A surface that mixes exposed hydrocarbon with charged groups and open backbone sets a binder two competing tasks: to cover the nonpolar parts, and to replace the hydrogen bonds that the polar parts lose when water is displaced. The site considered here, on a winged helix domain-containing protein from Alphaproteobacteria, was such a surface, and the binder was an antibody Fv. All structures and effects on binding described below were computed, and however reasonable they appear, none was measured.

The target sequence was: MARLSRKFIVDYPSGQLELTLTGQPCRTLIALIEYPKGITSGDVSVWGWGYRLSAYVHQLRHEHGLDIAMLKEPHIVPGGKGWHGRYKLITTVKLLGVEGFENDCS

The starting Fv was: VH: QVQLQQSGAELVKPGASVKLSCKASGYTFTSYQINWVRQRPEQGLEWIGWITPKNGNTQYNEKFKGKATLTTDTSSSTAYMQLSRLTSEDSAVYFCARNSDTPGMKYWGQGTLVTVSA VL: DIVMTQSPATLSVTPGDRVSLSCRASQSVGRYLHWYQQKSHESPRLLIKYASTLVSGIPSRFSGSGSGSDFTLSINSVEPEDVGVYYCQNVYGVPLTFGAGTKLELK

This is the structural model for those sequences.
């Protein structure tokens, strides 16, 4: 059974390396590249991906050494006020061989 | 299965050169860097440099510039390190190692012993 | 160059002990630090990447902690097969320097 993969060029502090990802981590990284101001769990839910954005950000940080900031944003909810996290890619990453969005990481 | 098979032990005279090989299999050779590491007797690990097979670009530890020359042959999926103007201080085990999709060295060859003896 | 300083140089232990190995970088490397194990007559083995991420296939008794310039490799309960030399490595900047190693041996 073939799995689709995507390749990226990552600017680590020590130098550029090629990164290959599949599945939800791949989708997450592509979204972080496309939306340089950041993404939230709300965005991912609207896109129909599921709701584990923080888990895939954790994987990108800890398995692949990507620097991804989390910014707290206030918002108003029924019953009061709260906040949500916006994840922004800090590491420079380029998707190879494709311009724009693709969802073949799934 | 990723494998790095290194060439056999070398016994050489001072002043000579030697070319060590590291044959890769089990992955796309041009997608990853090959690092080289020296380990002298009773001593720790020293990073020599890396080579990027896709474009031939190299990065050397300044300590080894002029001593080590890194090349690849992509058609045979083989990385090479030439060590020149050998002295007894160059007697060591030399490892090749591939990064994963991250910096560092996930997959290692078995090492090649180089002995420089008058 | 970033100098990696490991201590102690040798650590003698009894199976079952909890041990900690120290690594200090001469400047901050963030989380860009790896740990390796080298057993006698073997190639090094990557244990921990990015200071704290356990590599697949490495026993869970190994763990890493720290960031910036001070790092620790811990073995929760030492096994006899853990004998060897442990190296930290800077992966933040070229050259990718190693520490001098900590030799773990049985009493």
């Amino acid at each position: 059974m073939a799995r689709l993969s995507r390749k990226f060029i990552v600017d680590y502090p020590s130098g550029q390396l090629e990164l290959t990802l599949t599945g939800q981590p791949c989708r997450t990284l592509i979204a972080l590249i496309e939306y340089p101001k950041g993404i939230t769990s709300g965005d991912v839910s609207v896109w129909g991906w599921g709701y584990r954005l923080s888990a895939y950000v954790h994987q990108l940080r800890h398995e692949h050494g990507l620097d991804i900031a989390m910014l707290k944003e206030p918002h108003i909810v029924p019953g009061g006020k709260g906040w949500h996290g916006r994840y922004k890619l800090i590491t420079t990453v380029k998707l190879l061989g494709v311009e724009g969005f693709e969802n073949d990481c799934s | 299965q990723v494998q790095l098979q290194q060439s056999g032990a070398e016994l050489v005279k001072p002043g000579a050169s030697v070319k060590l090989s590291c044959k890769a299999s089990g992955y796309t050779f041009t997608s990853y860097q090959i690092n080289w590491v020296r380990q002298r007797p009773e001593q720790g690990l020293e990073w020599i440099g890396w080579i990027t097979p896709k474009n031939g670009n190299t990065q050397y530890n300044e300590k080894f510039k002029g001593k080590a020359t890194l090349t690849t042959d992509t058609s045979s999926s083989t990385a090479y390190m030439q060590l020149s103007r050998l002295t007894s201080e160059d007697s060591a085990v030399y490892f090749c190692a591939r990064n994963s999709d991250t910096p560092g060295m996930k997959y290692w060859g078995q090492g090649t012993l180089v002995t420089v003896s008058a | 160059d970033i100098v990696m300083t490991q201590s102690p140089a040798t650590l003698s232990v009894t199976p079952g002990d909890r041990v900690s190995l120290s690594c200090r970088a001469s400047q901050s490397v963030g989380r860009y630090l790896h740990w390796y194990q080298q057993k006698s007559h073997e190639s090094p083995r990557l244990l921990i990447k990015y200071a704290s991420t356990l590599v697949s296939g490495i026993p869970s008794r190994f763990s890493g902690s720290g960031s910036g310039s001070d790092f620790t490799l811990s073995i929760n309960s030492v096994e006899p097969e853990d004998v060897g030399v442990y190296y930290c490595q800077n992966v933040y900047g070229v050259p990718l320097t190693f520490g001098a190693g900590t030799k773990l041996e049985l009493k």

Heavy- and light-chain residues carry the prefixes H: and L: and are numbered sequentially along each chain; unprefixed residues belong to the target. The site comprised strands bearing Lys7, Tyr12 and Gly15 to Leu19, a loop formed by Pro13 and Ser14, and a helical stretch from His62 to Glu63 and His64, followed by Gly65. Each mutant was built from and compared with the best design so far, termed the reference, initially the starting Fv.

The first mutant carried H:P103I in CDR-H3, where the proline lay against Tyr12 and Leu17. The substitution was predicted to be harmless but no real gain, and was not kept. Isoleucine preserved these contacts and reached Ser14, as did L:Val91 and L:Val94, while L:Tyr50 drew away from Glu63. One nonpolar side chain apparently served as well as the other.

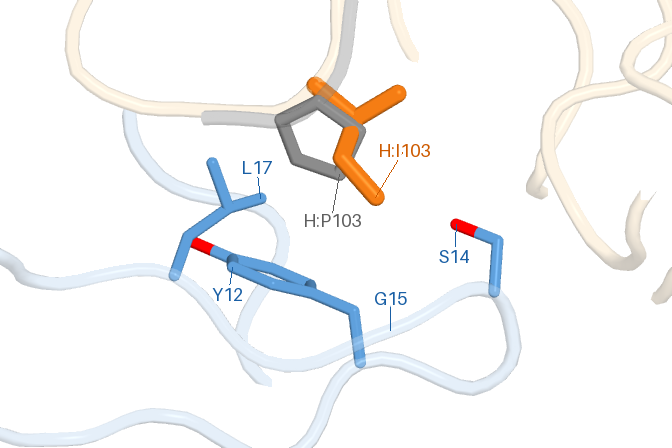
H:P103I is shown with Tyr12, Ser14, Gly15 and Leu17, with the old side chain gray, the new one orange and the target blue. Throughout, dashed lines are the polar contacts of just the one model drawn; a bond that most other predictions lack is treated as absent in the text.

H:N99F and H:D101Y were made together in CDR-H3, where the asparagine grazed Leu17 and the aspartate rested on Leu19. The modelled interface deteriorated severely. No reliable binding arrangement emerged; two aromatic rings may have overcrowded the loop, although their effects could not be separated.

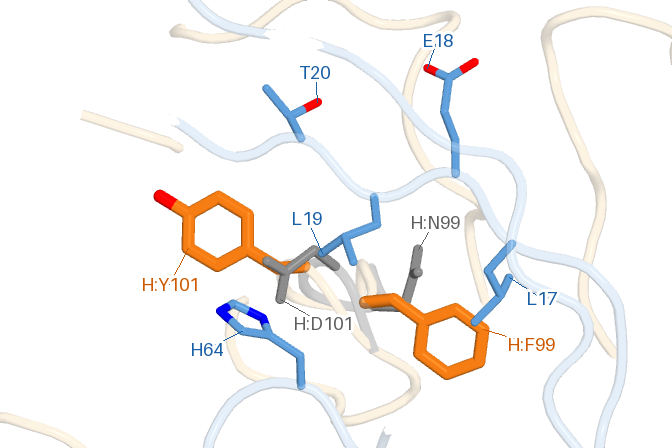
H:N99F and H:D101Y are shown with Leu17, Glu18, Leu19, Thr20 and His64.

Another mutant combined H:S31N, at a CDR-H1 serine hydrogen-bonded to Lys7, with L:Y50R, at a CDR-L2 tyrosine covering Glu63, His64 and Gly65. It came out far behind in the prediction, and the Fv could not be placed with confidence. Arginine might in principle pair with Glu63, but it probably replaced a broad ring poorly. The serine substitution may also have contributed.

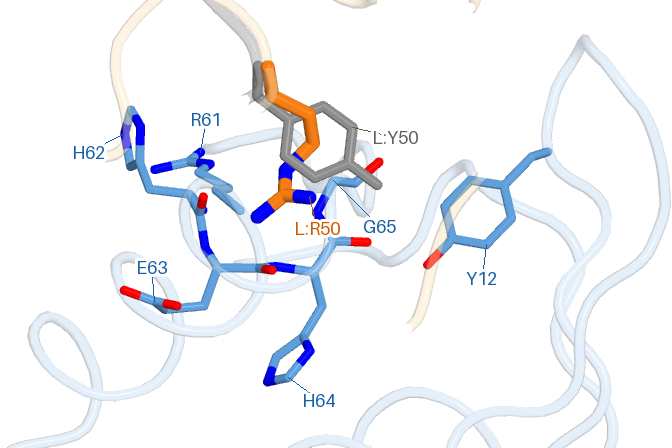
L:Y50R, superimposed on the reference pose, is shown with Glu63, His64 and Gly65.

H:N99L altered only the CDR-H3 asparagine at the edge of Leu17. This mutant scored below the reference and gave no dependable complex. Leucine is close to asparagine in size, which suggested that the polar amide mattered, perhaps for the shape of the loop; its slight target contact did not explain the loss.

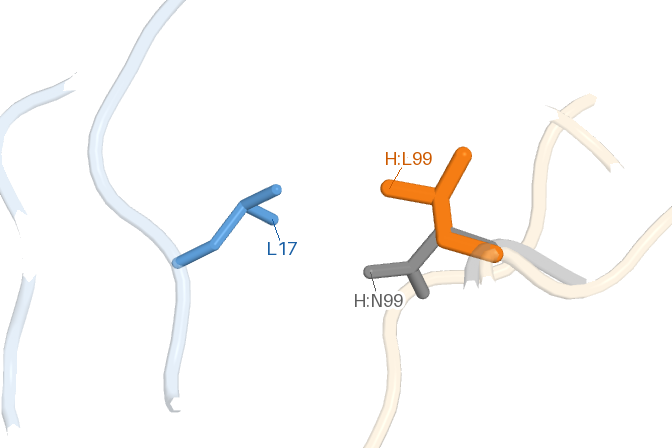
H:N99L is shown with Leu17.

H:Q33W replaced a CDR-H1 glutamine lying on Leu17, while L:V91Y replaced a CDR-L3 valine that just reached Ser14. The pair was predicted to be very harmful. With no trustworthy structure the cause remained uncertain, but either large ring could have held the Fv off the target.

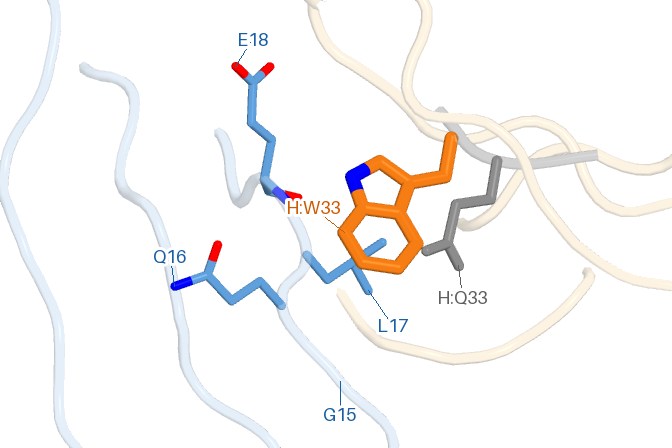
H:Q33W is shown with Gly15, Gln16, Leu17 and Glu18.

H:D101N removed the charge from the CDR-H3 residue on Leu19, and L:G93A added a methyl group to a CDR-L3 glycine in marginal contact with Ser14. The prediction was essentially level, and the reference stood. Asparagine stayed on Leu19 and hydrogen-bonded to the Thr20 backbone, while alanine remained peripheral. The charge therefore seemed dispensable, though an added hydrogen bond brought no evident net benefit.

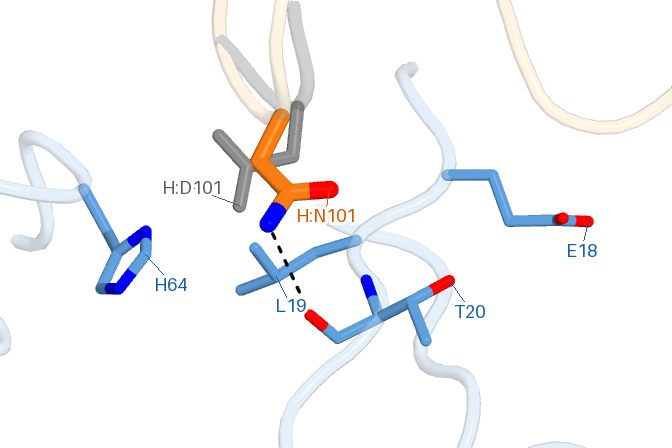
H:D101N is shown with Glu18, Leu19, Thr20 and His64.

L:Y32F was paired with L:K49Y. The CDR-L1 tyrosine lay on Pro13 and hydrogen-bonded to the Gly65 backbone; the framework lysine pressed against Glu63, forming a salt bridge and a backbone hydrogen bond. This mutant scored far below the reference, and its position on the target was unresolved. Removing the hydroxyl and the positive charge together probably cost polar anchors, in unknown proportions.

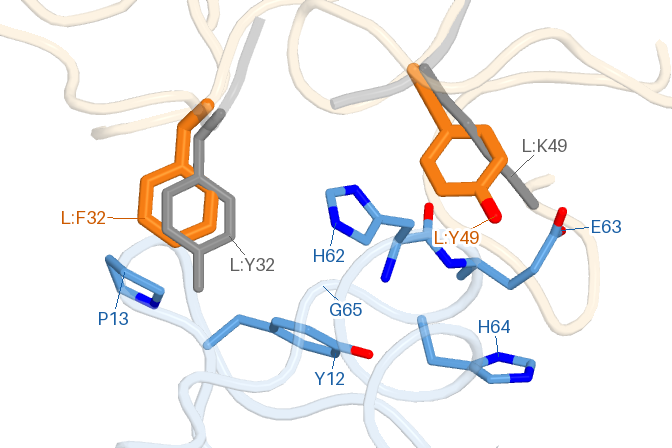
L:Y32F and L:K49Y, overlaid on the reference pose, are shown with Pro13, Glu63 and Gly65.

In CDR-L3, L:Y92M changed a residue that covered Pro13 and shared a main-chain hydrogen bond with Ser14, and L:G93S changed the glycine bordering Ser14. Together they were predicted to be neutral and were not adopted. Methionine retained both interactions, serine added little, and H:Trp50 settled on Gly15. The tolerance was understandable, since a main-chain bond needs no particular side chain and methionine can also cover a proline ring.

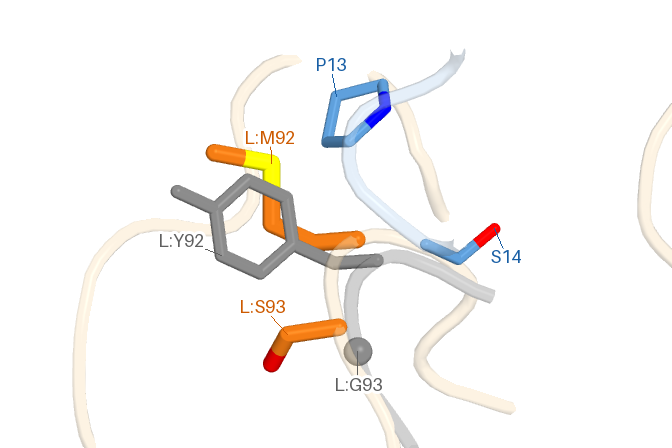
L:Y92M and L:G93S are shown with Pro13 and Ser14.

H:P103I, at the proline on Tyr12 and Leu17, was next combined with L:Y50F, at the tyrosine over Glu63, His64 and Gly65. The modelled interface improved, and this mutant became the reference. Isoleucine kept the proline's partners, and phenylalanine lay on His64 and Gly65. Elsewhere H:Gln33 bonded to the Gln16 backbone, H:Thr102 bonded to Tyr12 and H:Trp50 met Gly15, while H:Asp101 left Leu19. Because isoleucine alone had been neutral, the gain probably required phenylalanine, alone or in combination; shedding a hydroxyl with no evident partner may have eased burial of the ring.

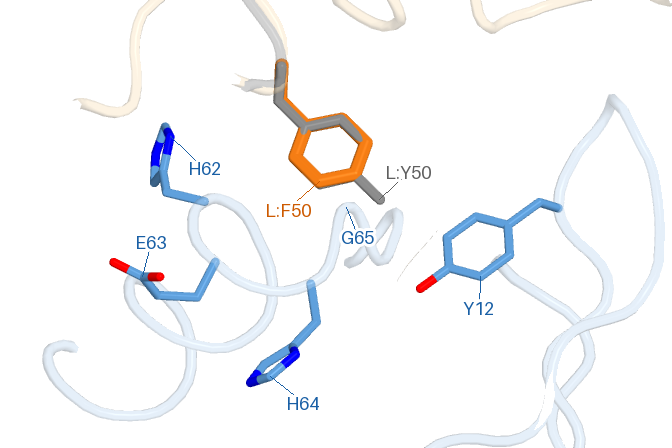
L:Y50F is shown with Tyr12, Glu63, His64 and Gly65.

H:K54Y, at a CDR-H2 lysine salt-bridged to Glu18, was tested with L:G93A at the glycine beside Ser14. The mutant came out behind in the prediction. Tyrosine merely rested on Glu18, and alanine hardly engaged Ser14. H:Ser31 bonded to Lys7 and H:Trp50 reached Leu17, but the bond from H:Gln33 to Gln16 disappeared. As the alanine had been tolerated in another pairing, the lost charge pair was the likelier cause.

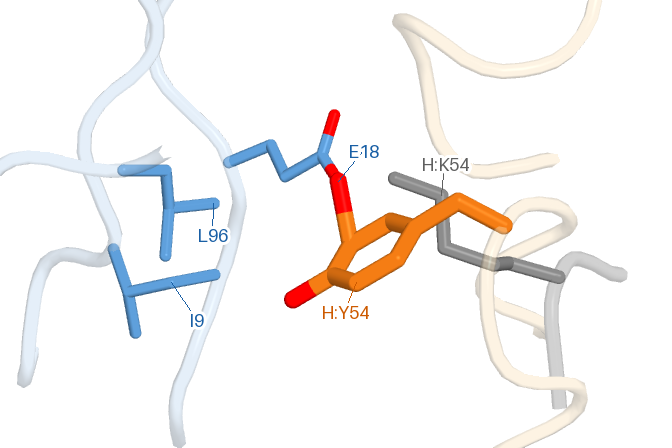
H:K54Y is shown with the target's Ile9, Glu18 and Leu96.

H:W50Y shrank the CDR-H2 ring lying on Ser14 and Gly15, and L:Y32L replaced the tyrosine spanning Pro13 and Gly65. The combination was predicted to be harmful. The new tyrosine only brushed Ser14 and Gly15, and leucine kept Pro13 without the Gly65 hydrogen bond. L:Arg31 gained contact with His62, but H:Thr102 lost its bond to the His64 backbone. Either substitution could plausibly have loosened the fit.

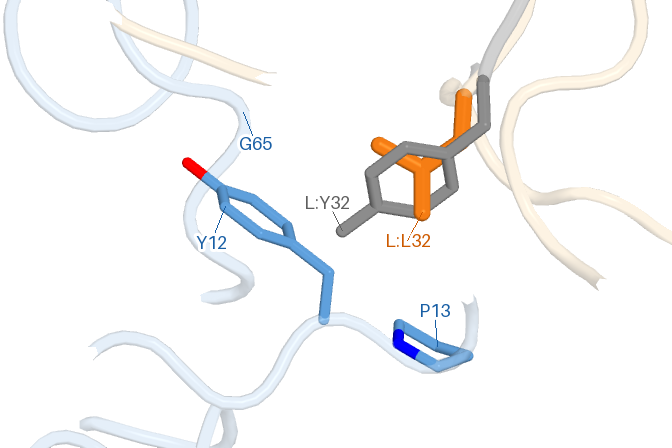
L:Y32L is shown with Tyr12, Pro13 and Gly65.

L:L96Y was introduced alone in CDR-L3, where leucine scarcely reached Ser14. It was predicted to be helpful and was carried into the reference. Tyrosine both lay against Ser14 and hydrogen-bonded to it, although H:Gln33 lost its bond to Gln16. A longer side chain with a polar tip apparently filled a gap while satisfying the serine.

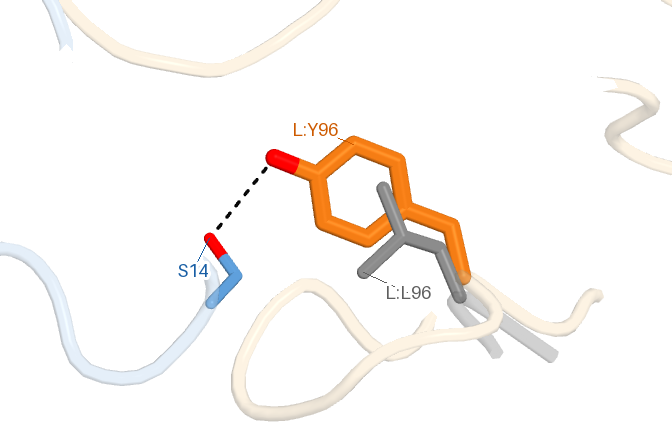
L:L96Y is shown with Ser14.

H:N99V, at the asparagine skirting Leu17, accompanied L:Y92W, at the tyrosine engaging Pro13 and the Ser14 backbone. The mutant fell far behind in the prediction, with no convincing complex. Every nonpolar replacement of H:Asn99 had now appeared in a poorer mutant, which cast suspicion on valine, though the bulk of tryptophan could not be excluded.

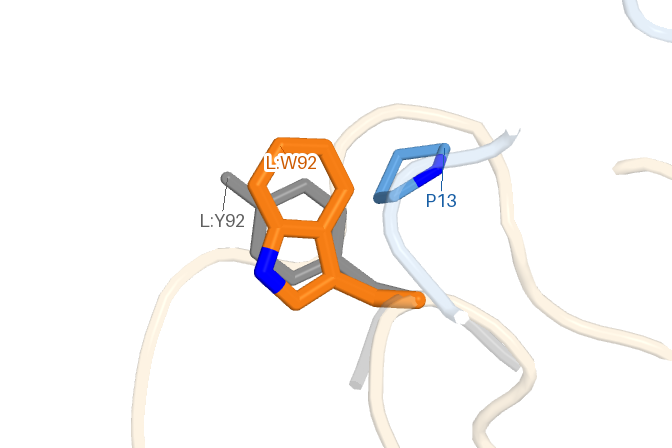
L:Y92W is shown with Pro13.

H:I103N placed an amide where isoleucine met Tyr12 and Leu17, and L:F50Y restored the hydroxyl to the ring then over Glu63, His64 and Gly65. The modelled interface deteriorated sharply, leaving no credible placement. L:Tyr50 had been compatible with binding in earlier models, so a polar group on this nonpolar patch was probably the larger fault.

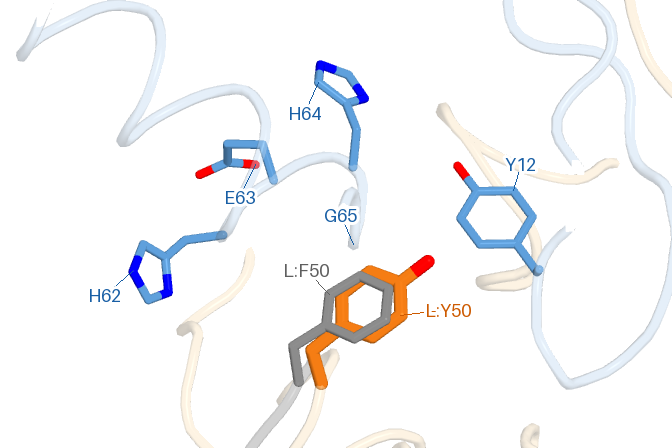
L:F50Y is shown with Tyr12, Glu63, His64 and Gly65.

H:Q33N shortened the glutamine on Leu17, while L:Y96W enlarged the ring that touched and hydrogen-bonded to Ser14. This mutant scored above the reference and replaced it. Asparagine still lay on Leu17, and tryptophan preserved both interactions with Ser14. The indole offers a broader face while retaining a hydrogen-bond donor, but the unchanged contacts neither explained the gain nor assigned it to one substitution.

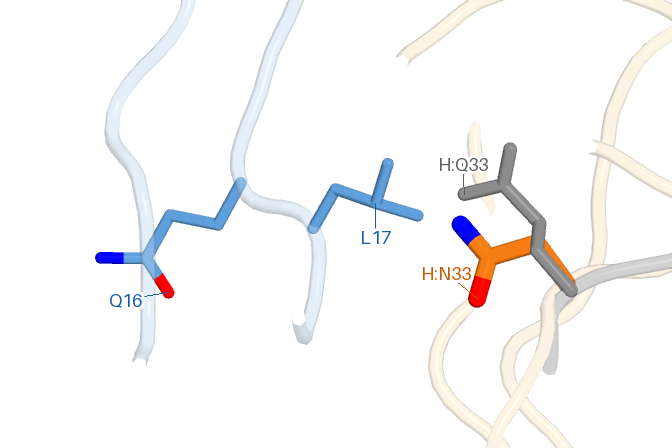
H:Q33N is shown with Gln16 and Leu17.

L:R31M replaced a CDR-L1 arginine that, in this reference, only skimmed His62. The prediction hardly moved, and arginine was retained. Methionine lay on Gly65 instead, suggesting a rim position where neither charge nor a small nonpolar contact mattered much.

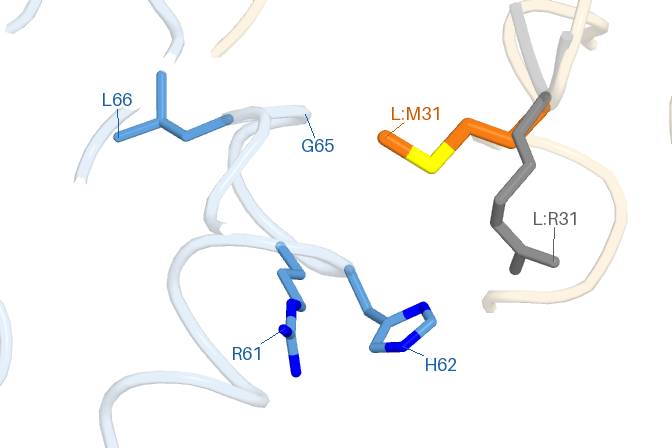
L:R31M is shown with Arg61, His62, Gly65 and Leu66.

L:Y32L, at the tyrosine on Pro13 and Gly65, was combined with L:W96Y, at the tryptophan bonded to Ser14. The mutant scored well below the reference, by a large margin. The Fv adopted a different pose, with leucine on Tyr35 and the new tyrosine making no consistent target contact. Since L:Tyr96 had served in an earlier reference, losing L:Tyr32 was the more probable trigger, perhaps aggravated by the reversion.

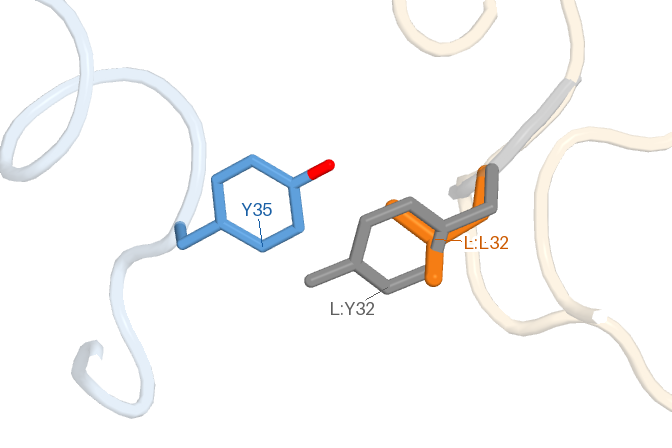
L:Y32L is shown with Tyr35, with the previous binder superimposed on the new pose.

L:Y32V changed only the tyrosine that covered Pro13 and bonded to the Gly65 backbone. It was predicted to be severely harmful, and no well-defined complex was obtained. This isolated the importance of the position: valine presumably could not span the two target segments, and like phenylalanine and leucine it lacked the hydroxyl.

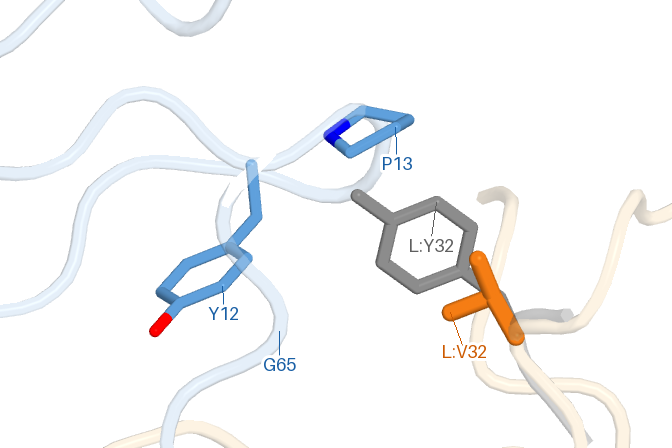
L:Y32V, placed on the reference pose, is shown with Tyr12, Pro13 and Gly65.

The best design thus carried H:Q33N, H:P103I, L:Y50F and L:L96W. It came out far ahead of the starting Fv in the prediction, with a confidently modelled interface.

Its sequence was: VH: QVQLQQSGAELVKPGASVKLSCKASGYTFTSYNINWVRQRPEQGLEWIGWITPKNGNTQYNEKFKGKATLTTDTSSSTAYMQLSRLTSEDSAVYFCARNSDTIGMKYWGQGTLVTVSA VL: DIVMTQSPATLSVTPGDRVSLSCRASQSVGRYLHWYQQKSHESPRLLIKFASTLVSGIPSRFSGSGSGSDFTLSINSVEPEDVGVYYCQNVYGVPWTFGAGTKLELK

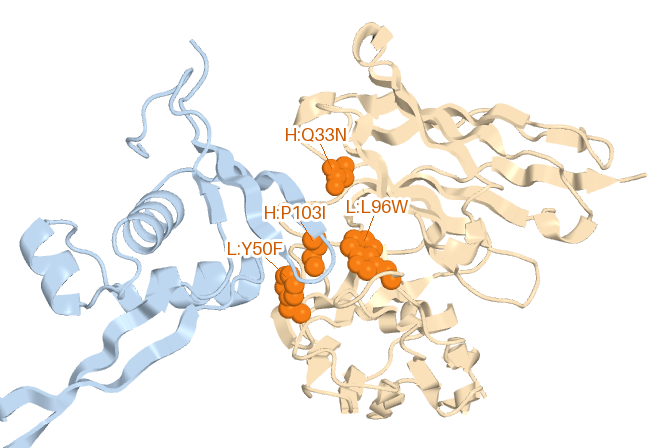
The final complex is shown with the target pale blue, the binder pale orange and the side chains that differ from the start as orange spheres.

Overall, the predictions favored a binder that enclosed the Pro13–Ser14 loop while holding the neighbouring helix end. The preferred residues were L:Tyr32, bridging Pro13 and the Gly65 backbone; a large hydrogen-bonding aromatic at L:96 for Ser14; and the broad ring of H:Trp50 over Ser14 and Gly15. Nonpolar side chains suited Tyr12 and Leu17, where H:Ile103 sat, and His64 and Gly65, covered by L:Phe50. Small amides at H:33 and H:99 bordered Leu17, H:Thr102 bonded to Tyr12 and the His64 backbone, and H:Lys54 and L:Lys49 matched Glu18 and Glu63. There was latitude at L:31 and L:93, for methionine at L:92, and for asparagine at H:101, whose aspartate ended near the like charge of Glu63.

The predictions most directly disfavored replacing L:Tyr32 with a small aliphatic residue or making H:99 nonpolar. On the weaker evidence of paired substitutions, they also argued against removing either lysine, placing a polar residue at H:103 or arginine at L:50, and introducing bulky rings at H:33, H:101 or L:91.